# Nanobody recognition of a ThiS family protein

The target was a ThiS family protein from Planctomycetaceae.

Target sequence: MPRVFIPPHVRRLVDGQKQIEVEGSTVEKLVSNLDAQYPGVREVLCLDGALKPGLAVAVDGSMSNRGLHQSVKQESEVHFLPAVGGG

Starting nanobody: QVQLVESGGGLVQAGGSLTLSCVASGRTGSLELMGWFRQAPGKEREFVAAIYADVDITNYADSVKGRFTISRDDAKNTVYLQMNSLKPEETAVYYCAAVPLVGTDGEAPRYYYWGQGTQVTVSS

Computed backbone of the complex, before any changes:
């Protein structure tokens, strides 16, 4: 299962866990499955069907420009990080 | 409180290389990421590159991908920008900037800490 690293502002919604193994072949599926287990996770990560403007996602050490559409492998590490280049 | 000091700027020929350094001091353990911006005369400040504090993850502006490399030496609280194959249009003041850790209600993160800038001039 992909390993999702939980950003600090989300951890209280997931019982304080720093990382969670979650099924999914895209970032969107990971968020959906997290939200199913921990209600409220989608709302804090997403706005209007996309990642919040201040968030980005990295998969296996590489920043993604595909957001929720980013594909994820079975052994992937997924980080939700502050978006860079904002201003 | 965090202070950022840039160095390594100067005059270089087109196609040349420079390495910029940014030394952080103060409460540096409270930073989530550090990065570089640049501002050419008469232009808006633009993002160049960033590196995250606790993960080996970097991000680059499209215009510098493949030519610039950001790296970090945690023992020295220093971030480096290696700039290769420099172009005249990259003449600018380069600023180091840092984002503190965001809280539980984090909105878009902001670069709260800025260095004084270091001039890079690329002659043709």
């Amino acid at each position: 299962m992909p390993r999702v690293f939980i950003p600090p502002h989300v951890r209280r919604l997931v019982d304080g866990q720093k990382q969670i193994e979650v099924e999914g072949s895209t970032v969107e599926k990971l968020v959906s499955n997290l939200d199913a287990q921990y209600p409220g996770v989608r709302e804090v990560l997403c706005l209007d069907g996309a990642l919040k403007p201040g968030l980005a996602v990295a998969v296996d050490g590489s920043m993604s420009n595909r957001g929720l559409h980013q594909s994820v492998k079975q052994e992937s590490e997924v980080h939700f990080l502050p978006a860079v280049g904002g201003g | 409180q965090v202070q950022l000091v840039e160095s390594g700027g100067g005059l270089v020929q087109a196609g040349g290389s420079l390495t910029l350094s940014c030394v952080a001091s103060g409460r540096t353990g409270s930073l989530e990421l550090m990065g570089w911006f640049r501002q050419a005369p008469g232009k808006e400040r633009e993002f160049v590159a960033a590196i995250y504090a606790d993960v080996d993850i970097t991000n680059y502006a499209d215009s510098v991908k493949g030519r610039f490399t950001i790296s970090r030496d945690d023992a020295k609280n220093t971030v480096y920008l290696q700039m290769n194959s420099l172009k005249p249009e990259e003449t600018a003041v380069y600023y180091c900037a840092a984002v503190p850790l965001v809280g539980t209600d984090g909105e878009a993160p902001r670069y709260y800490y800025w260095g004084q800038g270091t001039q890079v001039t690329v002659s043709s």

The site centered on a largely nonpolar stretch, Leu81, Pro82 and Val84, leading into the target's glycine-rich tail. The nanobody's CDR1 met Pro82, its framework Phe47 lay against Val84 and Gly85, and its CDR2 reached across to Met63 and His79. Residues are numbered sequentially along each chain, without an antibody numbering scheme. All structures and binding outcomes were computed rather than measured.

## V55Y/A108R

Where V55Y/A108R was made, predicted affinity slipped. The nanobody's Val55 and Ala108 had only grazed the target's His79 and Gly54, respectively. Both replacements added bulk, but with no reliable pose, neither could be blamed.

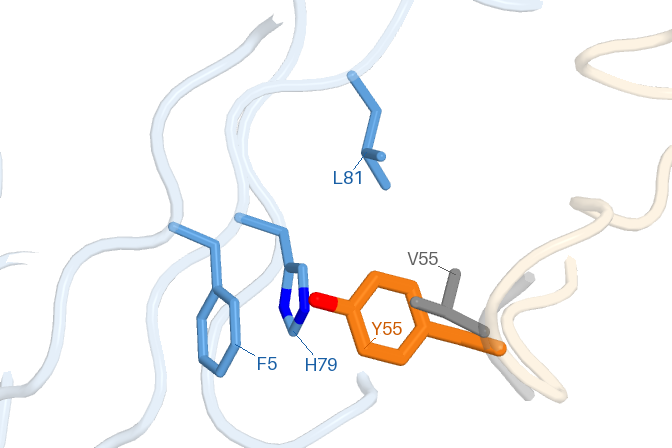
V55Y near target Phe5, His79 and Leu81, overlaid on the earlier pose, with the old side chain gray, the new one orange and target residues blue. Here and below, any dashes link polar atoms that lie close in one sampled model; some don't hold up in repeat predictions, and the text doesn't count them.

## Y52R/T104F

Following Y52R/T104F, the nanobody was predicted to bind far more weakly, and its placement became uncertain. Its Tyr52 had rested on the target's Leu81, Pro82 and Val84 and hydrogen-bonded to the Pro82 backbone. Charged arginine plausibly suited that nonpolar patch poorly, although CDR3's Thr104, which had brushed target His9, also changed.

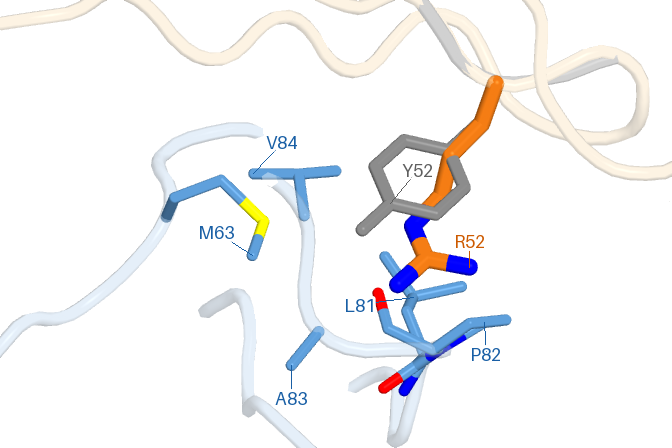
Y52R overlaid on the earlier pose, beside target Leu81, Pro82 and Val84.

## L33I/G106S/P109Q

The L33I/G106S/P109Q variant seemed, in the model, to bind less strongly than the running best. The nanobody's Leu33 and Pro109 had both contacted target Pro82, while Gly106 skimmed His9. Polar glutamine may have replaced proline poorly, but no dependable pose supported this.

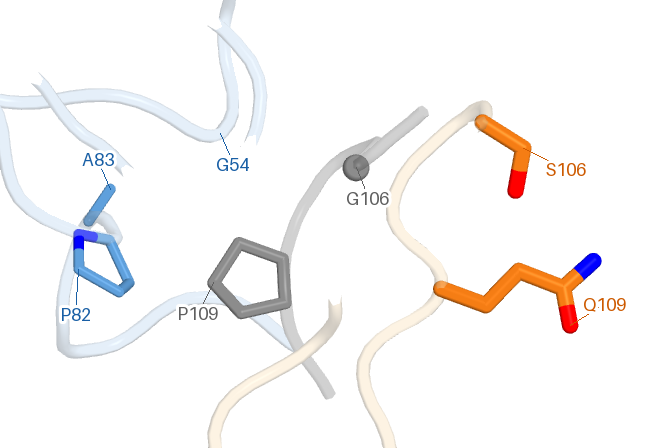
P109Q and G106S overlaid on the earlier pose, with target Gly54, Pro82 and Ala83.

## E32V/G106T/P109H

In silico, the E32V/G106T/P109H variant's affinity was on par with the running best. In CDR1, Val32 touched target Pro82 as glutamate had, while CDR3's Thr106 and His109 found no lasting partner. A new contact between nanobody Leu101 and target Pro8 may have offset losses at target Ala58, Val84 and Gly85. The starting design was kept.

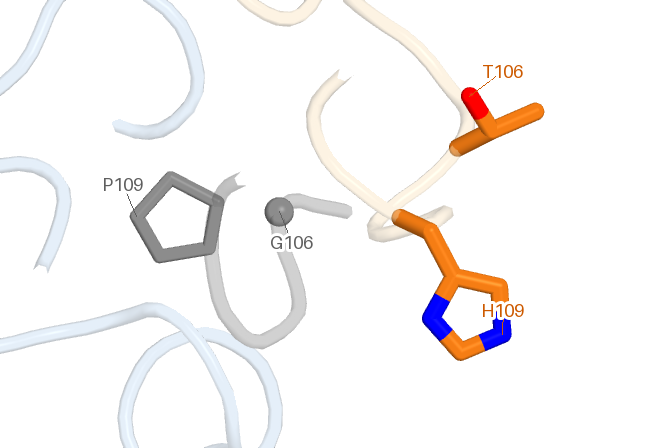
P109H and G106T, with the old binder overlaid on the new pose and no target residue close enough to draw.

## V55A/Y111F

Where V55A/Y111F was made, computed affinity fell. The substitutions trimmed nanobody side chains lying marginally against target His79 and against Val84 and Gly85, respectively. Such faint contacts did not explain the decline, and the new pose was unresolved.

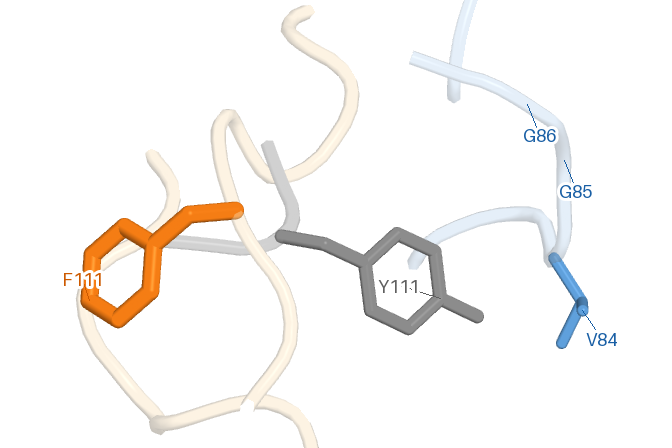
Y111F beside target Val84, Gly85 and Gly86.

## Y52L/D105S/Y111W

Following Y52L/D105S/Y111W, modelled binding was weaker, with no trustworthy pose. Leucine kept nanobody position 52 hydrophobic but lacked tyrosine's ring and hydroxyl, so grease alone may not have sufficed. The accompanying CDR3 changes, near target His9 and the tail, could also have contributed.

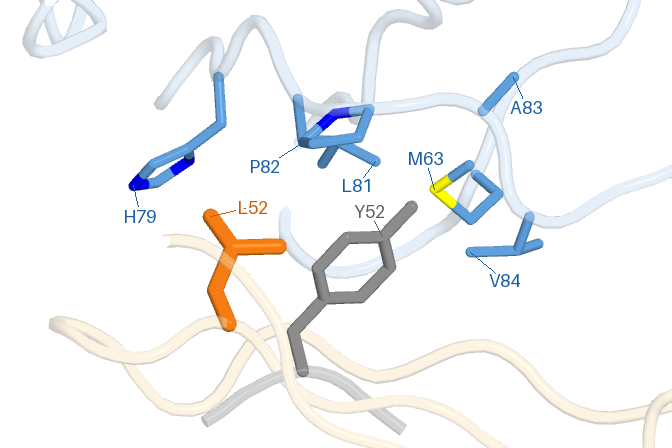
Y52L among target Met63, Leu81, Pro82 and Val84.

## L33M/P109D

The L33M/P109D variant appeared, by prediction, to bind about as strongly as the running best, and was not retained. In a shifted pose, both substituted positions left target Pro82, with Met33 just reaching Val84 and Asp109 holding no contact. The nanobody's Val99 met Pro82 instead, perhaps compensating for CDR2 contacts lost at Ala58 and Val84.

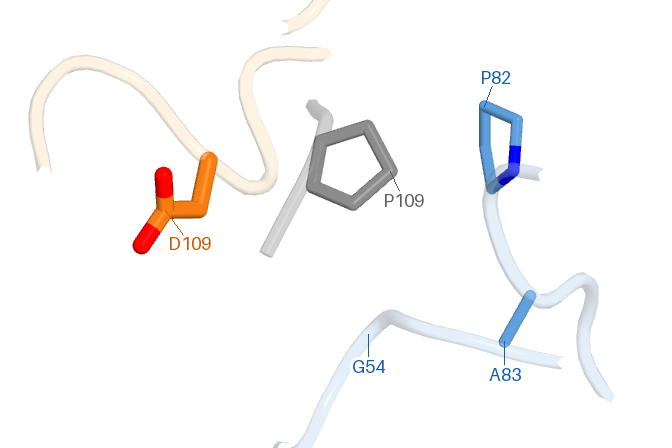
P109D near target Gly54, Pro82 and Ala83.

## Y52I/T104Y

In silico, the Y52I/T104Y variant's affinity declined relative to the running best. A branched aliphatic side chain probably could not reproduce Tyr52's broad fit against the target's Leu81, Pro82 and Val84. The uncertain pose left the role of the new CDR3 tyrosine unknown.

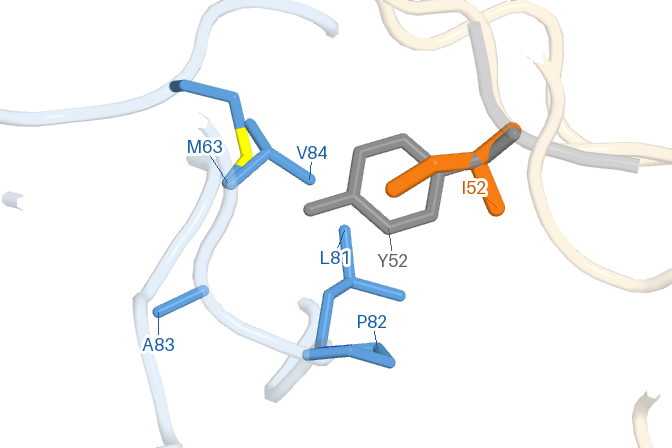
Y52I beside target Leu81, Pro82 and Val84.

## Y52V/P109I

Where Y52V/P109I was made, expected affinity dropped, and no convincing pose emerged. Valine offered much less surface than the nanobody's Tyr52, while isoleucine replaced the proline facing target Gly54 and Pro82. Every replacement of Tyr52 had now accompanied a decline, suggesting that it was an anchor, though it was never changed alone.

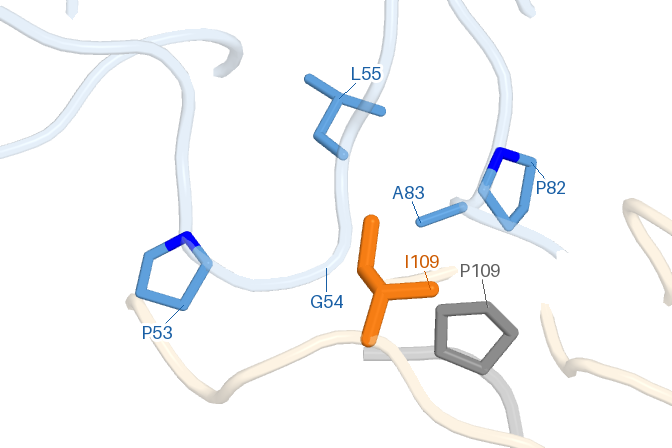
P109I near target Gly54, Leu55 and Pro82.

## T104Y/D105S

Following T104Y/D105S, the nanobody was predicted to bind about as strongly as before. Whereas Thr104 had grazed target His9, Tyr104 spread over Pro7, His9, Leu81 and Pro82, and neighboring Ser105 made no persistent contact. The extra packing brought no net gain, so the starting design remained the running best.

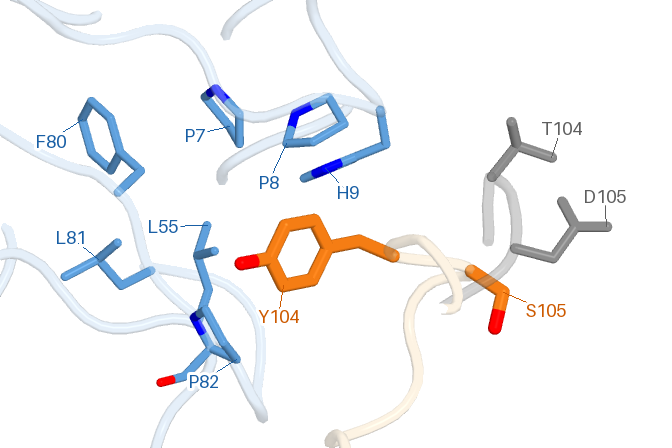
T104Y and D105S with target Pro7, His9, Leu81 and Pro82, the old binder overlaid on the new pose.

## D56S/P109E/Y111R

The model suggested that D56S/P109E/Y111R bound less strongly than the running best. It removed a CDR2 charge at the edge of target Gly61 and introduced CDR3 charges near Pro82 and Val84. Those nonpolar residues offered no counter-charge, a possible cost that the doubtful pose could not confirm.

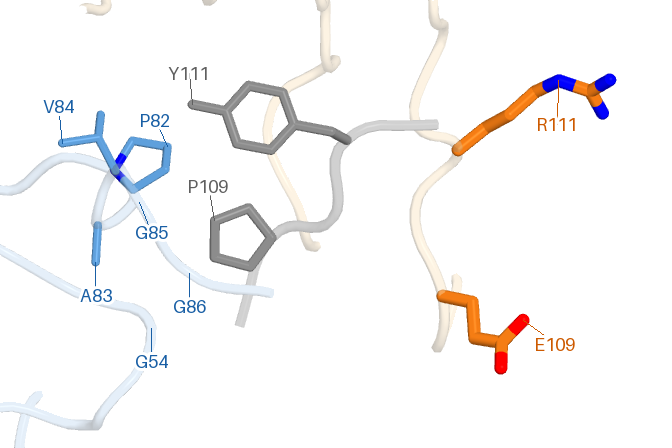
P109E and Y111R overlaid on the earlier pose, with target Gly54, Pro82, Val84 and Gly85.

## T104Y/P109I

In silico, the T104Y/P109I variant's affinity improved greatly, making it the running best. The nanobody's Tyr104 lay on target Pro82 and hydrogen-bonded to the Gly54 backbone. Ile109 covered Pro82 and Val84, where proline had met Gly54 and Pro82. The unchanged nanobody Glu107 gained a salt bridge to target Lys52, while three CDR2 residues released Val84.

Each substitution had appeared before, with other partners and without benefit. Together they may have seated CDR3 so that nonpolar packing and polar pairing could coexist, but neither earned the credit alone.

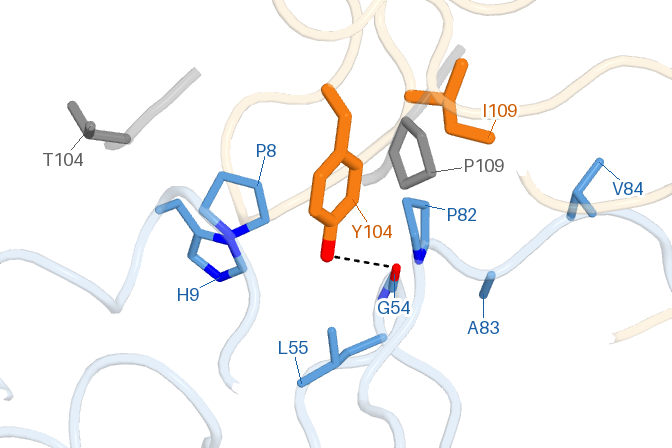
T104Y and P109I with target His9, Gly54, Pro82 and Val84.

## V55Y/D105E

Where V55Y/D105E was added to the new running best, predicted affinity fell sharply. The nanobody's Tyr55 gained contact with target His79 and Leu81, while Glu105 merely brushed His9. However, Tyr104 lost its hydrogen bond to target Gly54, and Glu107 no longer packed against target Lys52. A disturbed CDR3 probably outweighed the added packing.

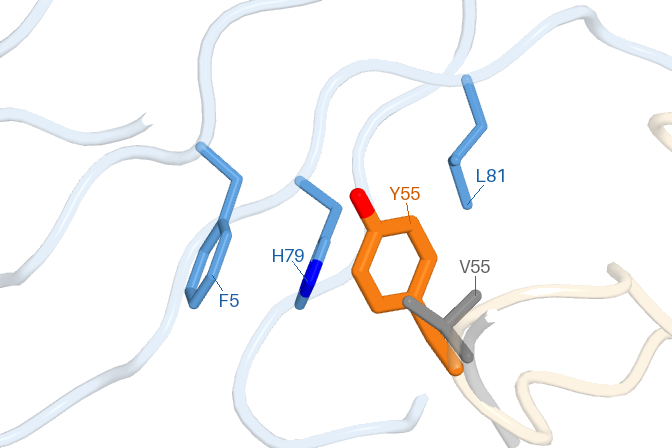
V55Y beside target Phe5, His79 and Leu81.

## V55Y/L101I/G103S

Following V55Y/L101I/G103S, the nanobody was predicted to bind more strongly, and this variant became the running best. Its Tyr55 rested on target Phe5 and His79, aromatic partners well suited to a ring. Tyr104 gained target His9, while Tyr52 lost its packing on Pro82.

Ile101 and Ser103, like their predecessors, made no stable target contact, but may have shaped CDR3. Since V55Y had also featured in two declines, any benefit from it apparently depended on the accompanying substitutions.

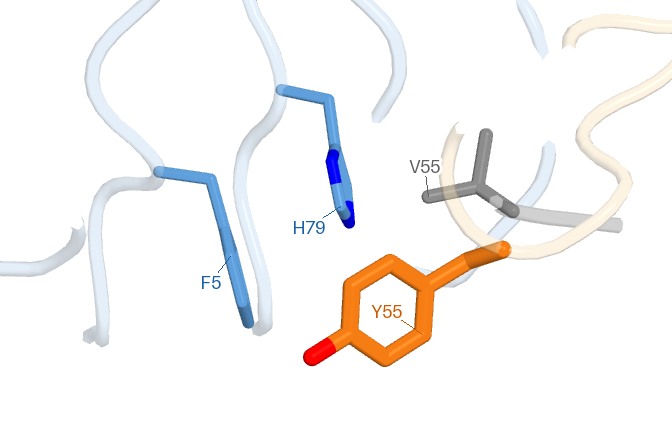
V55Y beside target Phe5 and His79.

## D105E/E107P/Y111L

The D105E/E107P/Y111L variant seemed, computationally, to bind far less strongly than the running best. Proline removed the carboxylate that had paired with target Lys52 and constrained the CDR3 backbone. In the shifted pose, nanobody Glu105 reached target His9 and Leu111 remained unengaged, but the Tyr104 bond to Gly54 and the Glu32 contact with Pro82 vanished. These losses offered a likely explanation.

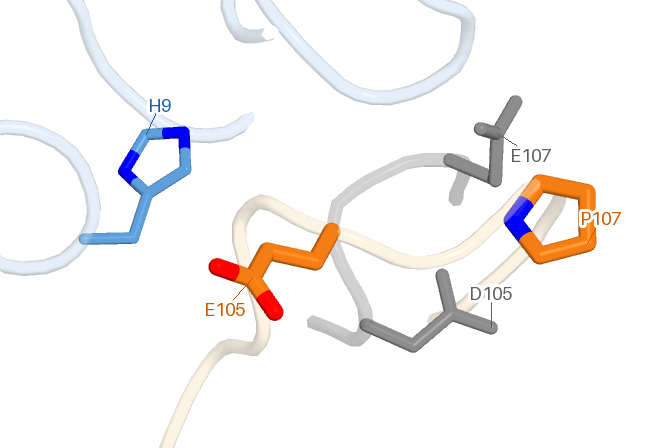
E107P and D105E with target His9, the old binder overlaid on the new pose.

## L33I/D105E/A108R

In silico, the L33I/D105E/A108R variant's affinity declined steeply relative to the running best. The nanobody's Ile33 touched target Val84 as Leu33 had, and Glu105 and Arg108 found no steady partner. Despite gains at target Gly61 and Gly85, the Gly54 hydrogen bond, the Lys52 salt bridge and Glu32's contact with Pro82 all disappeared. Every variant containing D105E had lost that hydrogen bond, hinting that the longer side chain unsettled CDR3, although it was never tested alone.

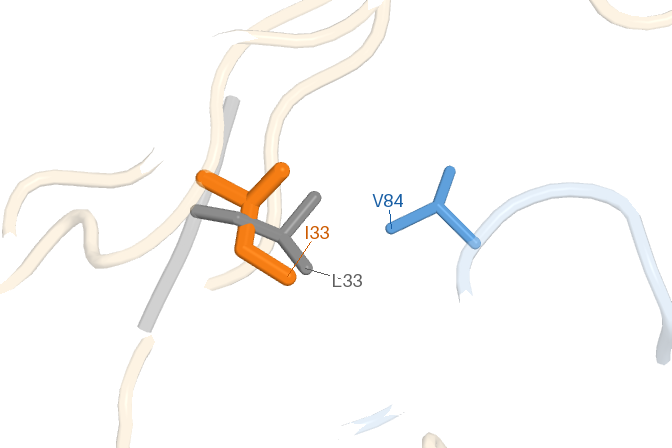
L33I beside target Val84.

## The resulting design

The overall best carried V55Y/L101I/G103S/T104Y/P109I. It was predicted to bind far more strongly than the start, with a confidently modelled interface.

Final sequence: QVQLVESGGGLVQAGGSLTLSCVASGRTGSLELMGWFRQAPGKEREFVAAIYADYDITNYADSVKGRFTISRDDAKNTVYLQMNSLKPEETAVYYCAAVPIVSYDGEAIRYYYWGQGTQVTVSS

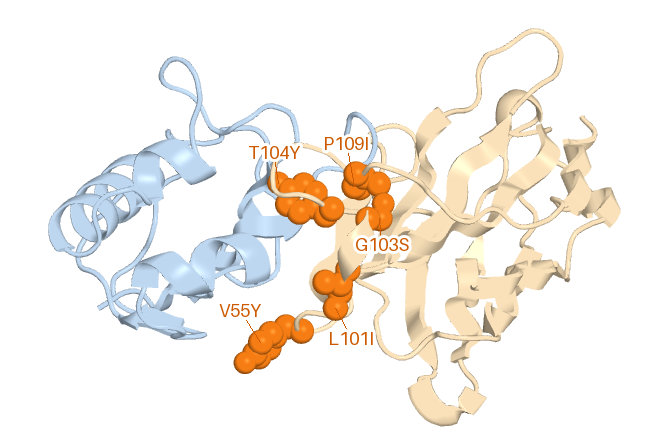
The final complex, with the target pale blue, the nanobody pale orange and side chains differing from the start as orange spheres.

## What the target favors

The predictions favored aromatic and aliphatic cover for the target's Leu81, Pro82 and Val84, supported by specific polar contacts. In CDR2, that meant keeping Tyr52 against Met63 and Leu81, hydrogen-bonded to the Pro82 backbone, and hydrophobic Ile57 across Ala58, Met63, His79 and Leu81. Tyrosine at nanobody position 55 could extend this surface to Phe5 and His79. The nanobody's Leu33, Phe47 and Tyr112 covered Val84.

In CDR3, the favored combination was Tyr104 bonded to the target's Gly54 backbone, nonpolar Ile109 on Pro82, and acidic Glu107 opposite Lys52. The predictions argued against replacing Tyr52, lengthening Asp105 to glutamate, or accepting new packing at the expense of the Gly54 and Lys52 interactions. Because substitutions always came in groups, these preferences are best supported as combinations.